The binder covers a surface of a phage tail assembly protein made up of neighboring helices and the loop at the start of the chain. Nonpolar and aromatic side chains lie there among charged ones. All structures and effects described here come from prediction, and none rests on a binding measurement.

Target sequence: MTTNTEKKIPTWLTLTDEGVTITLRYPTELNHVKTDKVVMRAPTVRDVRAAGAVSGGDAEKRELQLFSSLTEIPPGDLEGLKVVDYSRVQDGYFRMVEESEL

Starting binder sequence: SEEEKELIELLQDYLIRRFEEMGVFVKFDRAQKFQKYVRENELDLTLDEFAEVMKEFMELTEEMYNIILRMADKFVKRERARRQ

A model of the two together, with the target as the first chain:
């Protein structure tokens, strides 16, 4: 059951039928193109399980693999995002999955 | 209080499970470390104090803190209702 906090969506986040679109503060080269928006699809249970199985026990690597899978952006390119923009991707993901019942 | 201490333990278990299910691996990891921190230091916190310490320990943005607080509040209300 959702509350009033759902209604306060940041200007850099757009909810779509298939996931979210995140607007970057600092346009960045992603997939060889200077890009100001990242499109992230909603994860399936399979997506979460596959990323969770990444060896090493490193939560940051698992997250990066999951985000790479959902955005179709290589992990190395995602590591090239400014800190504020990577934080937007993290927050966009969290809002997407908290608002849907997994 | 003893009631609040028990509620905090149940809440931490709940958040850890939810974060794992949601695939928020970094928050899941931090929540587990936070639970260990609370246990090892035998912190005696009210629910309000717990929320403040959680925000700082887990390095939550205001947006994420508010969402997690809402999750926590719903859980605590349900748990209190169940006990009555």
């Amino acid at each position: 059951m959702t509350t009033n906090t759902e209604k306060k969506i940041p200007t850099w986040l757009t909810l779509t039928d298939e996931g979210v679109t995140i607007t970057l503060r600092y346009p960045t080269e992603l997939n060889h193109v200077k890009t100001d928006k990242v499109v992230m699809r909603a994860p399936t249970v399979r997506d979460v399980r596959a990323a969770g199985a990444v060896s090493g026990g490193d939560a940051e690597k698992r997250e990066l693999q999951l985000f790479s899978s959902l955005t179709e952006i290589p992990p190395g390119d995602l590591e090239g995002l400014k800190v504020v923009d990577y934080s937007r991707v993290q927050d966009g993901y969290f809002r997407m999955v908290e608002e849907s019942e997994l | 209080s003893e009631e609040e201490k028990e509620l905090i333990e149940l809440l931490q278990d709940y958040l850890i499970r939810r974060f794992e299910e949601m695939g928020v691996f970094v928050k899941f990891d931090r929540a587990q470390k936070f639970q260990k921190y609370v246990r090892e230091n035998e912190l005696d916190l009210t629910l309000d104090e717990f929320a403040e310490v959680m925000k700082e320990f887990m390095e939550l943005t205001e947006e994420m803190y508010n969402i997690i607080l809402r999750m926590a509040d719903k859980f605590v209300k349900r748990e209190r209702a169940r006990r009555q």

In the starting model, the binder's Phe19, Met22, Val24 and Lys27, along with Met64, Ile67 and Ile68 of its fourth helix, surround the target's Phe94. Binder Phe25 and Val26, in the second helix, cover an adjoining patch around target Ala59. Every mutation is in the binder, and each step is made from the best design so far and compared with it.

## Step 1: T61S and M64Q

Binder Thr61, in a loop, grazes the target's Ser87 and Asp91, while Met64 in the fourth helix rests on target Asp91 and Phe94. With serine and glutamine in their places, the variant scores below the starting design and is set aside.

Both new residues form hydrogen bonds to target Asp91, and Gln64 still touches Phe94. The bonds may not repay the cost of stripping water from polar groups beside an aromatic ring, although the two mutations cannot be judged separately.

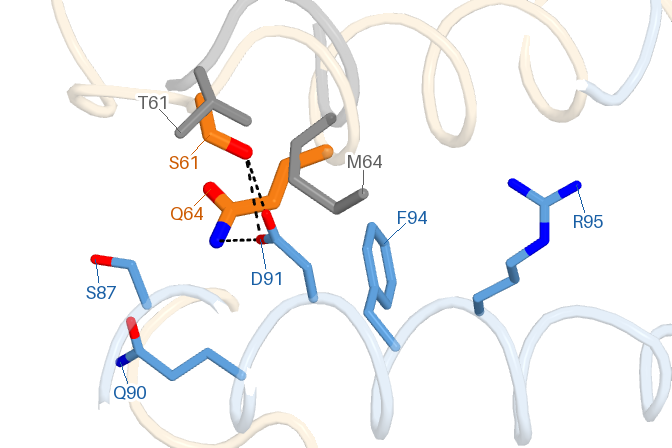
M64Q and T61S near target Asp91 and Phe94, with old side chains in gray, new ones in orange and target residues in blue. Only one of the repeated predictions is pictured each time, with dashes for its possible hydrogen bonds; the text goes by what most predictions agree on, which may be fewer bonds.

## Step 2: D29L, I67V and K74Y

Asp29 in the binder's second helix lies against target Ala59. In the fourth helix, Ile67 contacts target Phe94 and Glu98, and Lys74 has no lasting partner. The predicted effect of changing them together is strongly negative, and the starting design stays.

The variant cannot be placed on the target with confidence, so it has no new contacts to examine. Shortening position 67 could loosen the packing at Phe94, but the other mutations may contribute too.

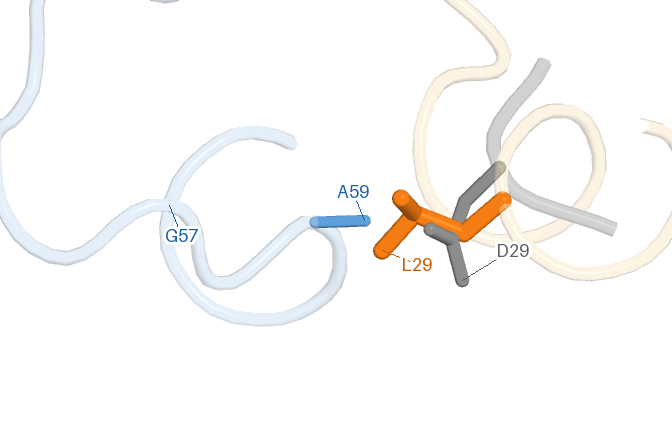
D29L beside target Gly57 and Ala59, with the variant laid onto the earlier design's pose.

## Step 3: E20A and K27R

Glu20 in the binder's first helix only brushes target Val48, and Lys27 in the second helix leans on target Phe94. This pair of mutations is predicted to destabilize the complex considerably and is not kept.

Ala20 remains at the fringe of Val48, while Arg27 leaves Phe94 and just reaches target Gln90. New contacts from binder Leu47, Ala51 and Ala72 to target Met1 do not rescue the design. The lost packing on the ring is a plausible cause, though removing Glu20 may also matter.

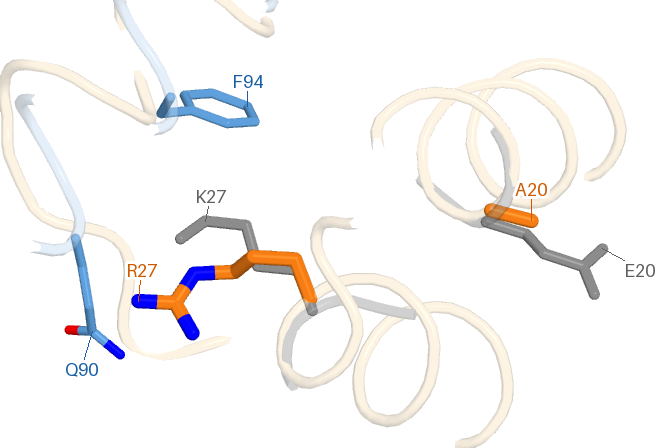
K27R and E20A, shown with target Gln90 and Phe94.

## Step 4: K27L

Binder Lys27, which lies on target Phe94, now becomes leucine with nothing else changed. The variant scores above the starting design and becomes the best design so far.

Leu27 keeps the contact with Phe94. Elsewhere, binder Phe25 reaches target Val48, Met64 shifts from target Asp91 to Gln90, and Asp29 eases away from target Ala59. Leucine probably offers the ring a hydrocarbon surface without bringing a charge along, which also fits the poor showing of the arginine variant.

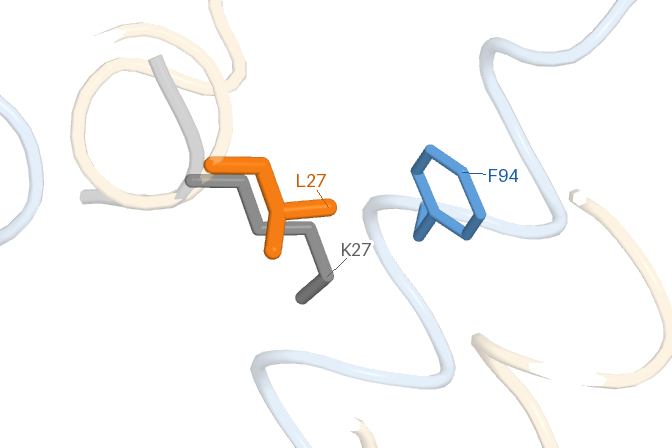
K27L next to target Phe94.

## Step 5: D29S

With Leu27 in place, binder Asp29 in the second helix makes only a glancing contact with target Ala59. Replacing it with serine leaves the prediction essentially unchanged, and aspartate is retained.

Ser29 touches Ala59 just as lightly, and binder Phe25 loses its contact with target Val48. Neither that contact nor the negative charge at position 29 appears to contribute much.

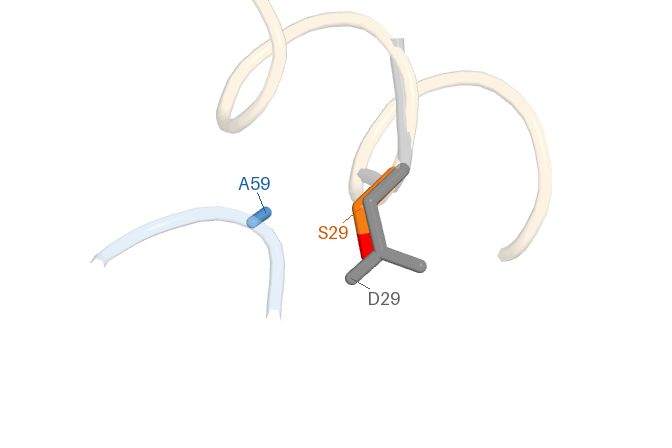
D29S beside target Ala59.

## Step 6: I67V

Ile67 in the binder's fourth helix sits against the target's Phe94, Arg95 and Glu98. On its own, the change to valine has a negative predicted effect, so isoleucine stays.

Val67 still meets Phe94 and Glu98 but no longer reaches Arg95. Isoleucine's extra carbon seems to fill useful space along this target helix. That loss may account for part of the larger drop in step 2.

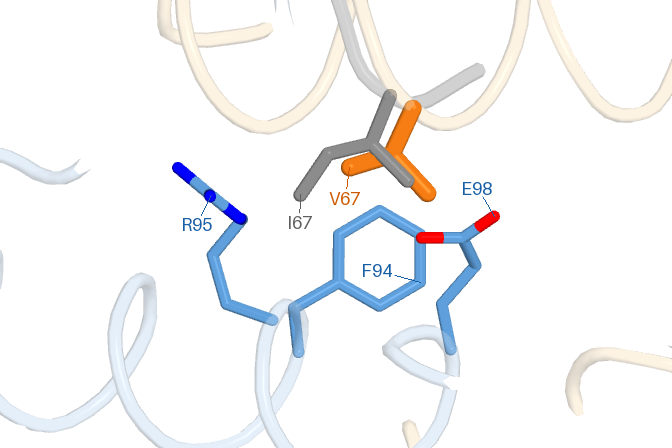
I67V with target Phe94, Arg95 and Glu98.

## Step 7: V26D

Binder Val26, in the second helix, nestles against the target's Ala59, Glu60 and Glu63. Aspartate here is predicted to destabilize the complex and is not adopted.

Asp26 forms a hydrogen bond to target Gln90 and another, involving backbone, with target Glu63. However, it gives up valine's packing and brings its negative charge close to that same glutamate. Repulsion and lost nonpolar contact probably outweigh the new bonds.

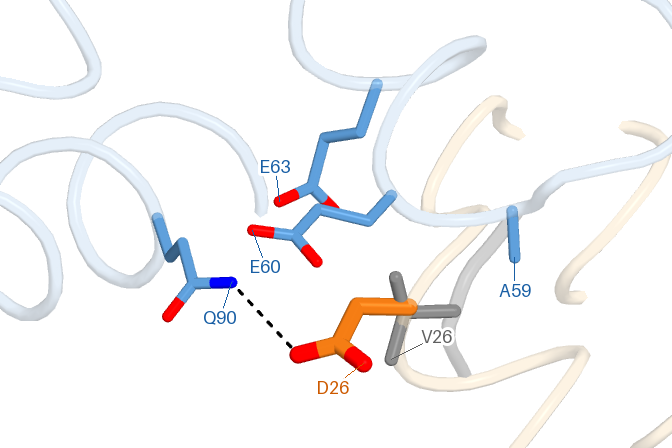
V26D among target Ala59, Glu60, Glu63 and Gln90.

## Step 8: L11A and F25V

Leu11 in the binder's first helix skims target Met1. Phe25 in the second helix spreads over the target's Val48, Ala51, Gly52, Ala59, Arg62 and Leu66. With both side chains shortened, the design scores far below the best design so far and is dropped.

Ala11 has no steady contact, and Val25 touches only target Glu63. The target's small alanines and glycine leave room for a broad ring, which valine cannot fill. That is the likelier cause, although L11A could also weaken the binder's own fold.

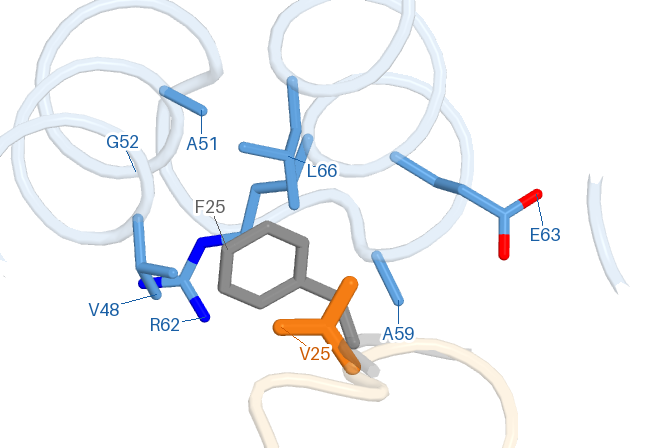
F25V at the patch formed by target Val48, Ala51, Gly52, Ala59, Arg62 and Leu66.

## Step 9: F25R, E63D and N66I

Binder Phe25 again starts on the patch around target Ala51 and Leu66. In the fourth helix, binder Glu63 contacts target Pro10 and Asp91 and forms a salt bridge with Arg95, while Asn66 lightly touches target Thr5. Together these mutations are predicted to destabilize the complex severely, and none is carried forward.

No reliable binding mode emerges. Arginine would put a positive charge into a largely nonpolar site beside target Arg62, and the shorter Asp63 might miss its salt bridge. Both variants lacking Phe25 fare badly, though neither isolates it.

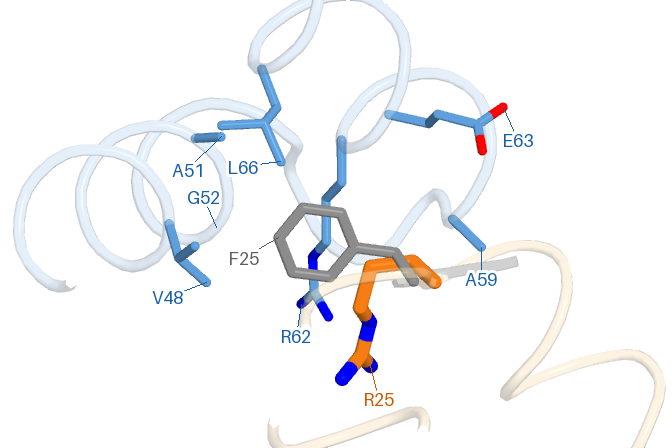
F25R with target Val48, Ala51, Gly52, Ala59, Arg62 and Leu66.

## Step 10: L69N and M71R

Both positions lie in the binder's fourth helix, where Leu69 brushes target Met1 and Thr3 and Met71 rests on target Glu98. The pair scores below the best design so far, which is unchanged.

Arg71 keeps the contact with Glu98 and adds a salt bridge. Asn69 loses touch with the target, and binder Val24 comes off target Tyr93. An exposed salt bridge may be worth too little to offset those losses, and asparagine is also a poor helix former.

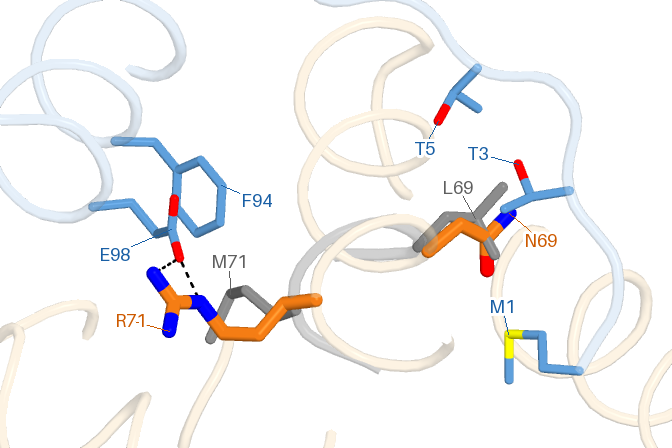
M71R and L69N with target Met1, Thr3, Phe94 and Glu98.

## Step 11: F19Y and M64A

Phe19 in the binder's first helix contacts target Phe94, and Met64 in the fourth touches both Phe94 and Gln90. The predicted effect of tyrosine and alanine here is strongly positive, making this the best design so far.

Tyr19 only grazes Phe94, but Ala64 still packs against it, and binder Met71 moves from target Glu98 onto the ring. A small, helix-favoring residue at position 64 may let the fourth helix settle more snugly around Phe94. The contacts alone do not explain so large a gain, and neither mutation is tested separately.

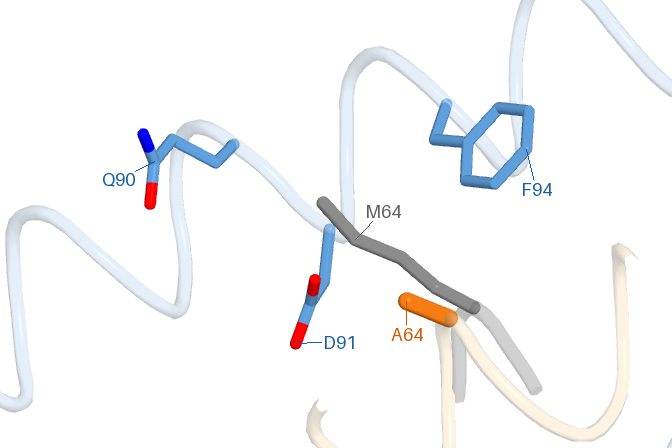
M64A near target Gln90, Asp91 and Phe94.

## Step 12: M22L, V24P and K77R

Binder Met22, at the end of the first helix, makes a backbone hydrogen bond with target Tyr93 and contacts Phe94 and Val97. Val24 in the following loop lies on target Tyr93 and Phe94, while Lys77 in the fourth helix has no steady partner. The variant falls far below the best design so far in score and is discarded.

Its position on the target is uncertain. Proline restricts the backbone and lacks an amide hydrogen, so it could distort the loop leading into binder Phe25. This makes V24P the main suspect, without establishing it as the cause.

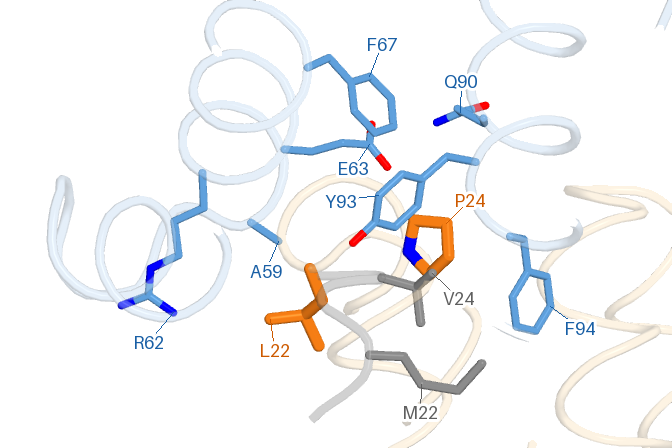
M22L and V24P near target Tyr93 and Phe94, with the variant laid onto the earlier design's pose.

## Step 13: R18H, A51K and R70W

Arg18 in the binder's first helix donates a hydrogen bond to the backbone of target Leu102, and binder Ala51 in the third helix touches target Met1. Arg70 in the fourth helix bonds to the backbone of target Thr5 and forms a salt bridge with Glu98, while lying against Lys7 and near the likewise positive Arg95. These mutations have a large negative predicted effect and are left behind.

The model gives no trustworthy arrangement of the complex. Histidine and tryptophan probably cannot reproduce the arginines' long polar reach, and lysine may crowd Met1, but their shares are unknown.

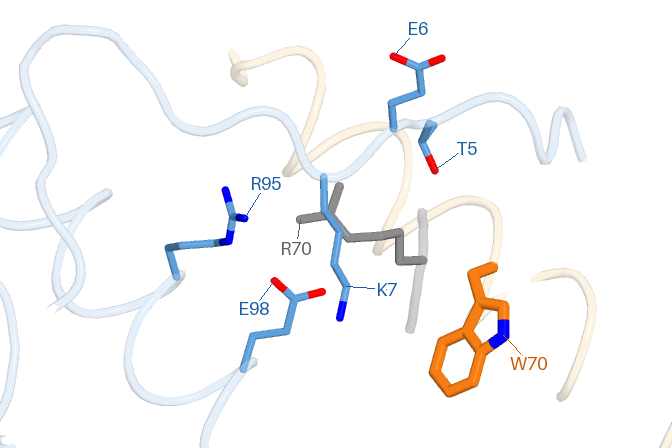
R70W near target Thr5, Lys7, Arg95 and Glu98, with the variant laid onto the earlier design's pose.

## Step 14: E59N and A64E

Binder Glu59 sits in a loop without a consistent target contact, and Ala64 in the fourth helix faces target Phe94. The double mutation is predicted to destabilize the complex greatly, so both residues stay as they were.

No dependable pose is found. Glutamate at position 64 would press a charge against the ring and close to target Asp91. Taken with the glutamine and alanine variants, this suggests a preference for a small nonpolar residue, although each came with another mutation.

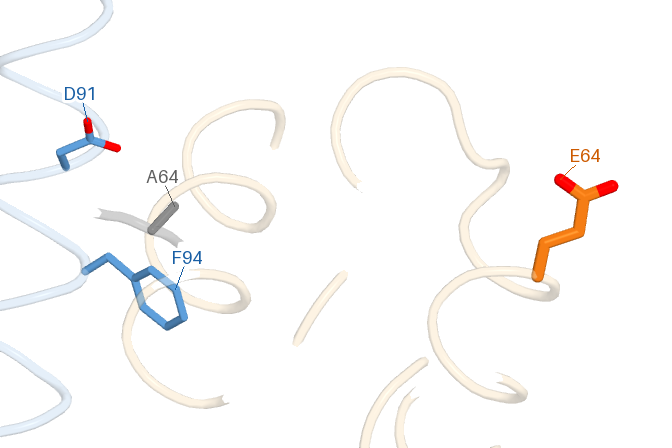
A64E beside target Asp91 and Phe94, with the variant laid onto the earlier design's pose.

## Step 15: L11P, L69V and D73E

Leu11 in the binder's first helix is at the edge of target Met1. In the fourth helix, Leu69 rests on Met1 and Asp73 on target Thr3. The resulting design scores far below the best design so far and goes no further.

It cannot be confidently positioned on the target. Proline in the middle of the first helix probably disrupts the fold, which would matter more than Leu11's slight contact. The milder changes facing the target's first residues cannot be assessed separately.

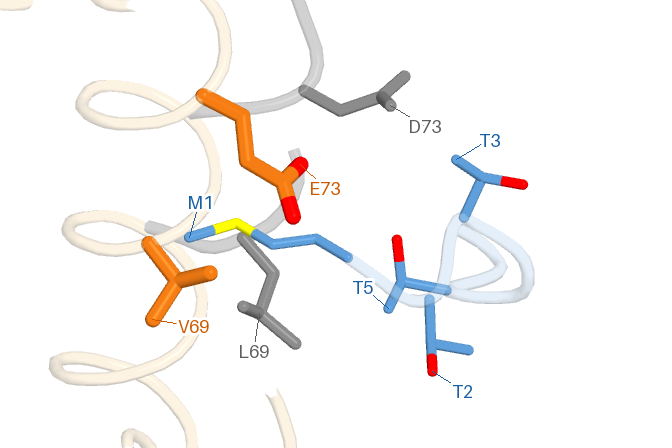
L69V and D73E near target Met1, Thr2, Thr3 and Thr5, with the variant laid onto the earlier design's pose.

## Step 16: E21D and R70T

Glu21 in the binder's first helix makes marginal contact with target Val48. Arg70 in the fourth helix links the backbone of target Thr5 to the side chain of Glu98. For this pair the predicted effect is sharply negative, and neither change is kept.

Again the pose is unresolved. Threonine is too short to span arginine's partners, and both new residues suit a helix less well than the old ones. The drop in both variants that replace Arg70 suggests a role for it, though other mutations accompany each.

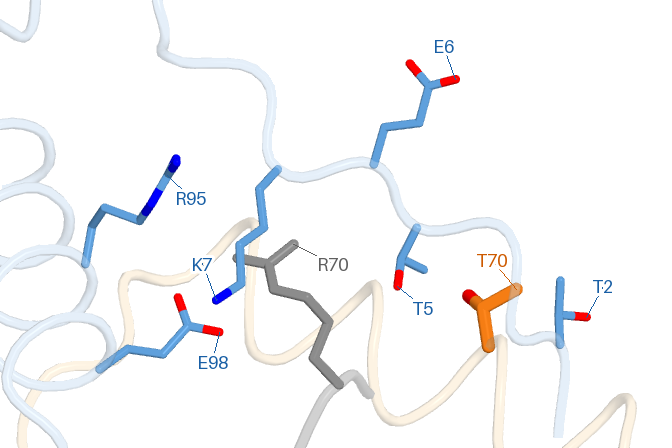
R70T near target Thr5, Lys7 and Glu98, with the variant laid onto the earlier design's pose.

## Step 17: Y19F, M22L and V24L

In the binder's first helix, Tyr19 brushes target Phe94, while Met22 contacts Phe94 and Val97 and makes its backbone hydrogen bond with Tyr93. Val24 in the loop lies on target Tyr93 and Phe94. The combination is predicted to stabilize the complex and becomes the best design so far.

The restored Phe19 packs on Phe94. Leu22 keeps the backbone bond and lies on target Val97 and Glu98, and Leu24 extends its position's reach to Val97. Binder Arg18 gains a salt bridge to Glu98 as Arg70 loses its own. Fuller coverage of this nonpolar face probably helps, though no single mutation can be credited.

Leucine is evidently acceptable at position 22 in this setting, which adds to the suspicion of proline in step 12. Tyr19 also proves dispensable, hinting that M64A supplied the gain in step 11.

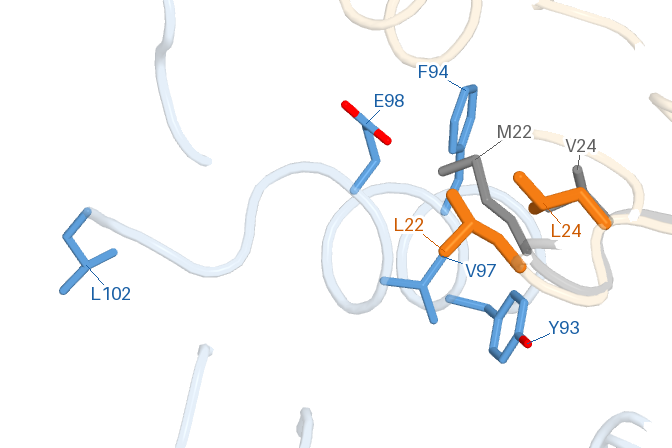
M22L and V24L against target Tyr93, Phe94, Val97 and Glu98.

## The resulting design

The design from step 17 is the best overall. It differs from the start by M22L, V24L, K27L and M64A, scores far above it, and has a confidently predicted interface.

Final binder sequence: SEEEKELIELLQDYLIRRFEELGLFVLFDRAQKFQKYVRENELDLTLDEFAEVMKEFMELTEEAYNIILRMADKFVKRERARRQ

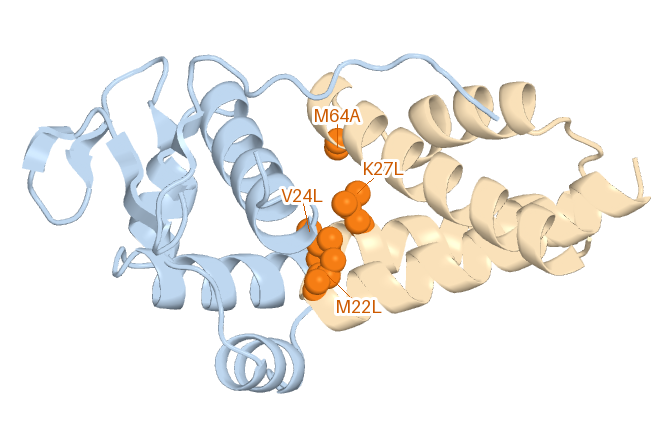
The whole final complex, with the target in pale blue, the binder in pale orange and the side chains that differ from the start as orange spheres.

## What this target wants from a binder

The predictions favor a close nonpolar enclosure of target Phe94 and its neighbors Tyr93 and Val97. The binder supplies it with Phe19, leucines at 22, 24 and 27, and Ala64, Ile67, Ile68 and Met71. Single mutations support leucine over lysine at 27 and isoleucine over valine at 67. The case for a small residue at 64 rests on combined changes.

At the adjoining patch, the predictions favor a broad aromatic ring at binder position 25, over target Ala51, Gly52 and Leu66. Position 26 does better with valine than with an acid beside the target's Glu60 and Glu63, while position 29 accepts aspartate or serine.

Long charged side chains appear to suit the rim. In the final model, binder Arg18 pairs with target Glu98, binder Glu63 with target Arg95, and binder Arg70 with target Glu99, though none is tested alone.

The predictions argue against polar or charged groups beside Phe94, shrinking Phe25 or Ile67, and proline in the first helix or the loop after it. Variants that gain a hydrogen bond or salt bridge while giving up nonpolar packing score below the designs they come from.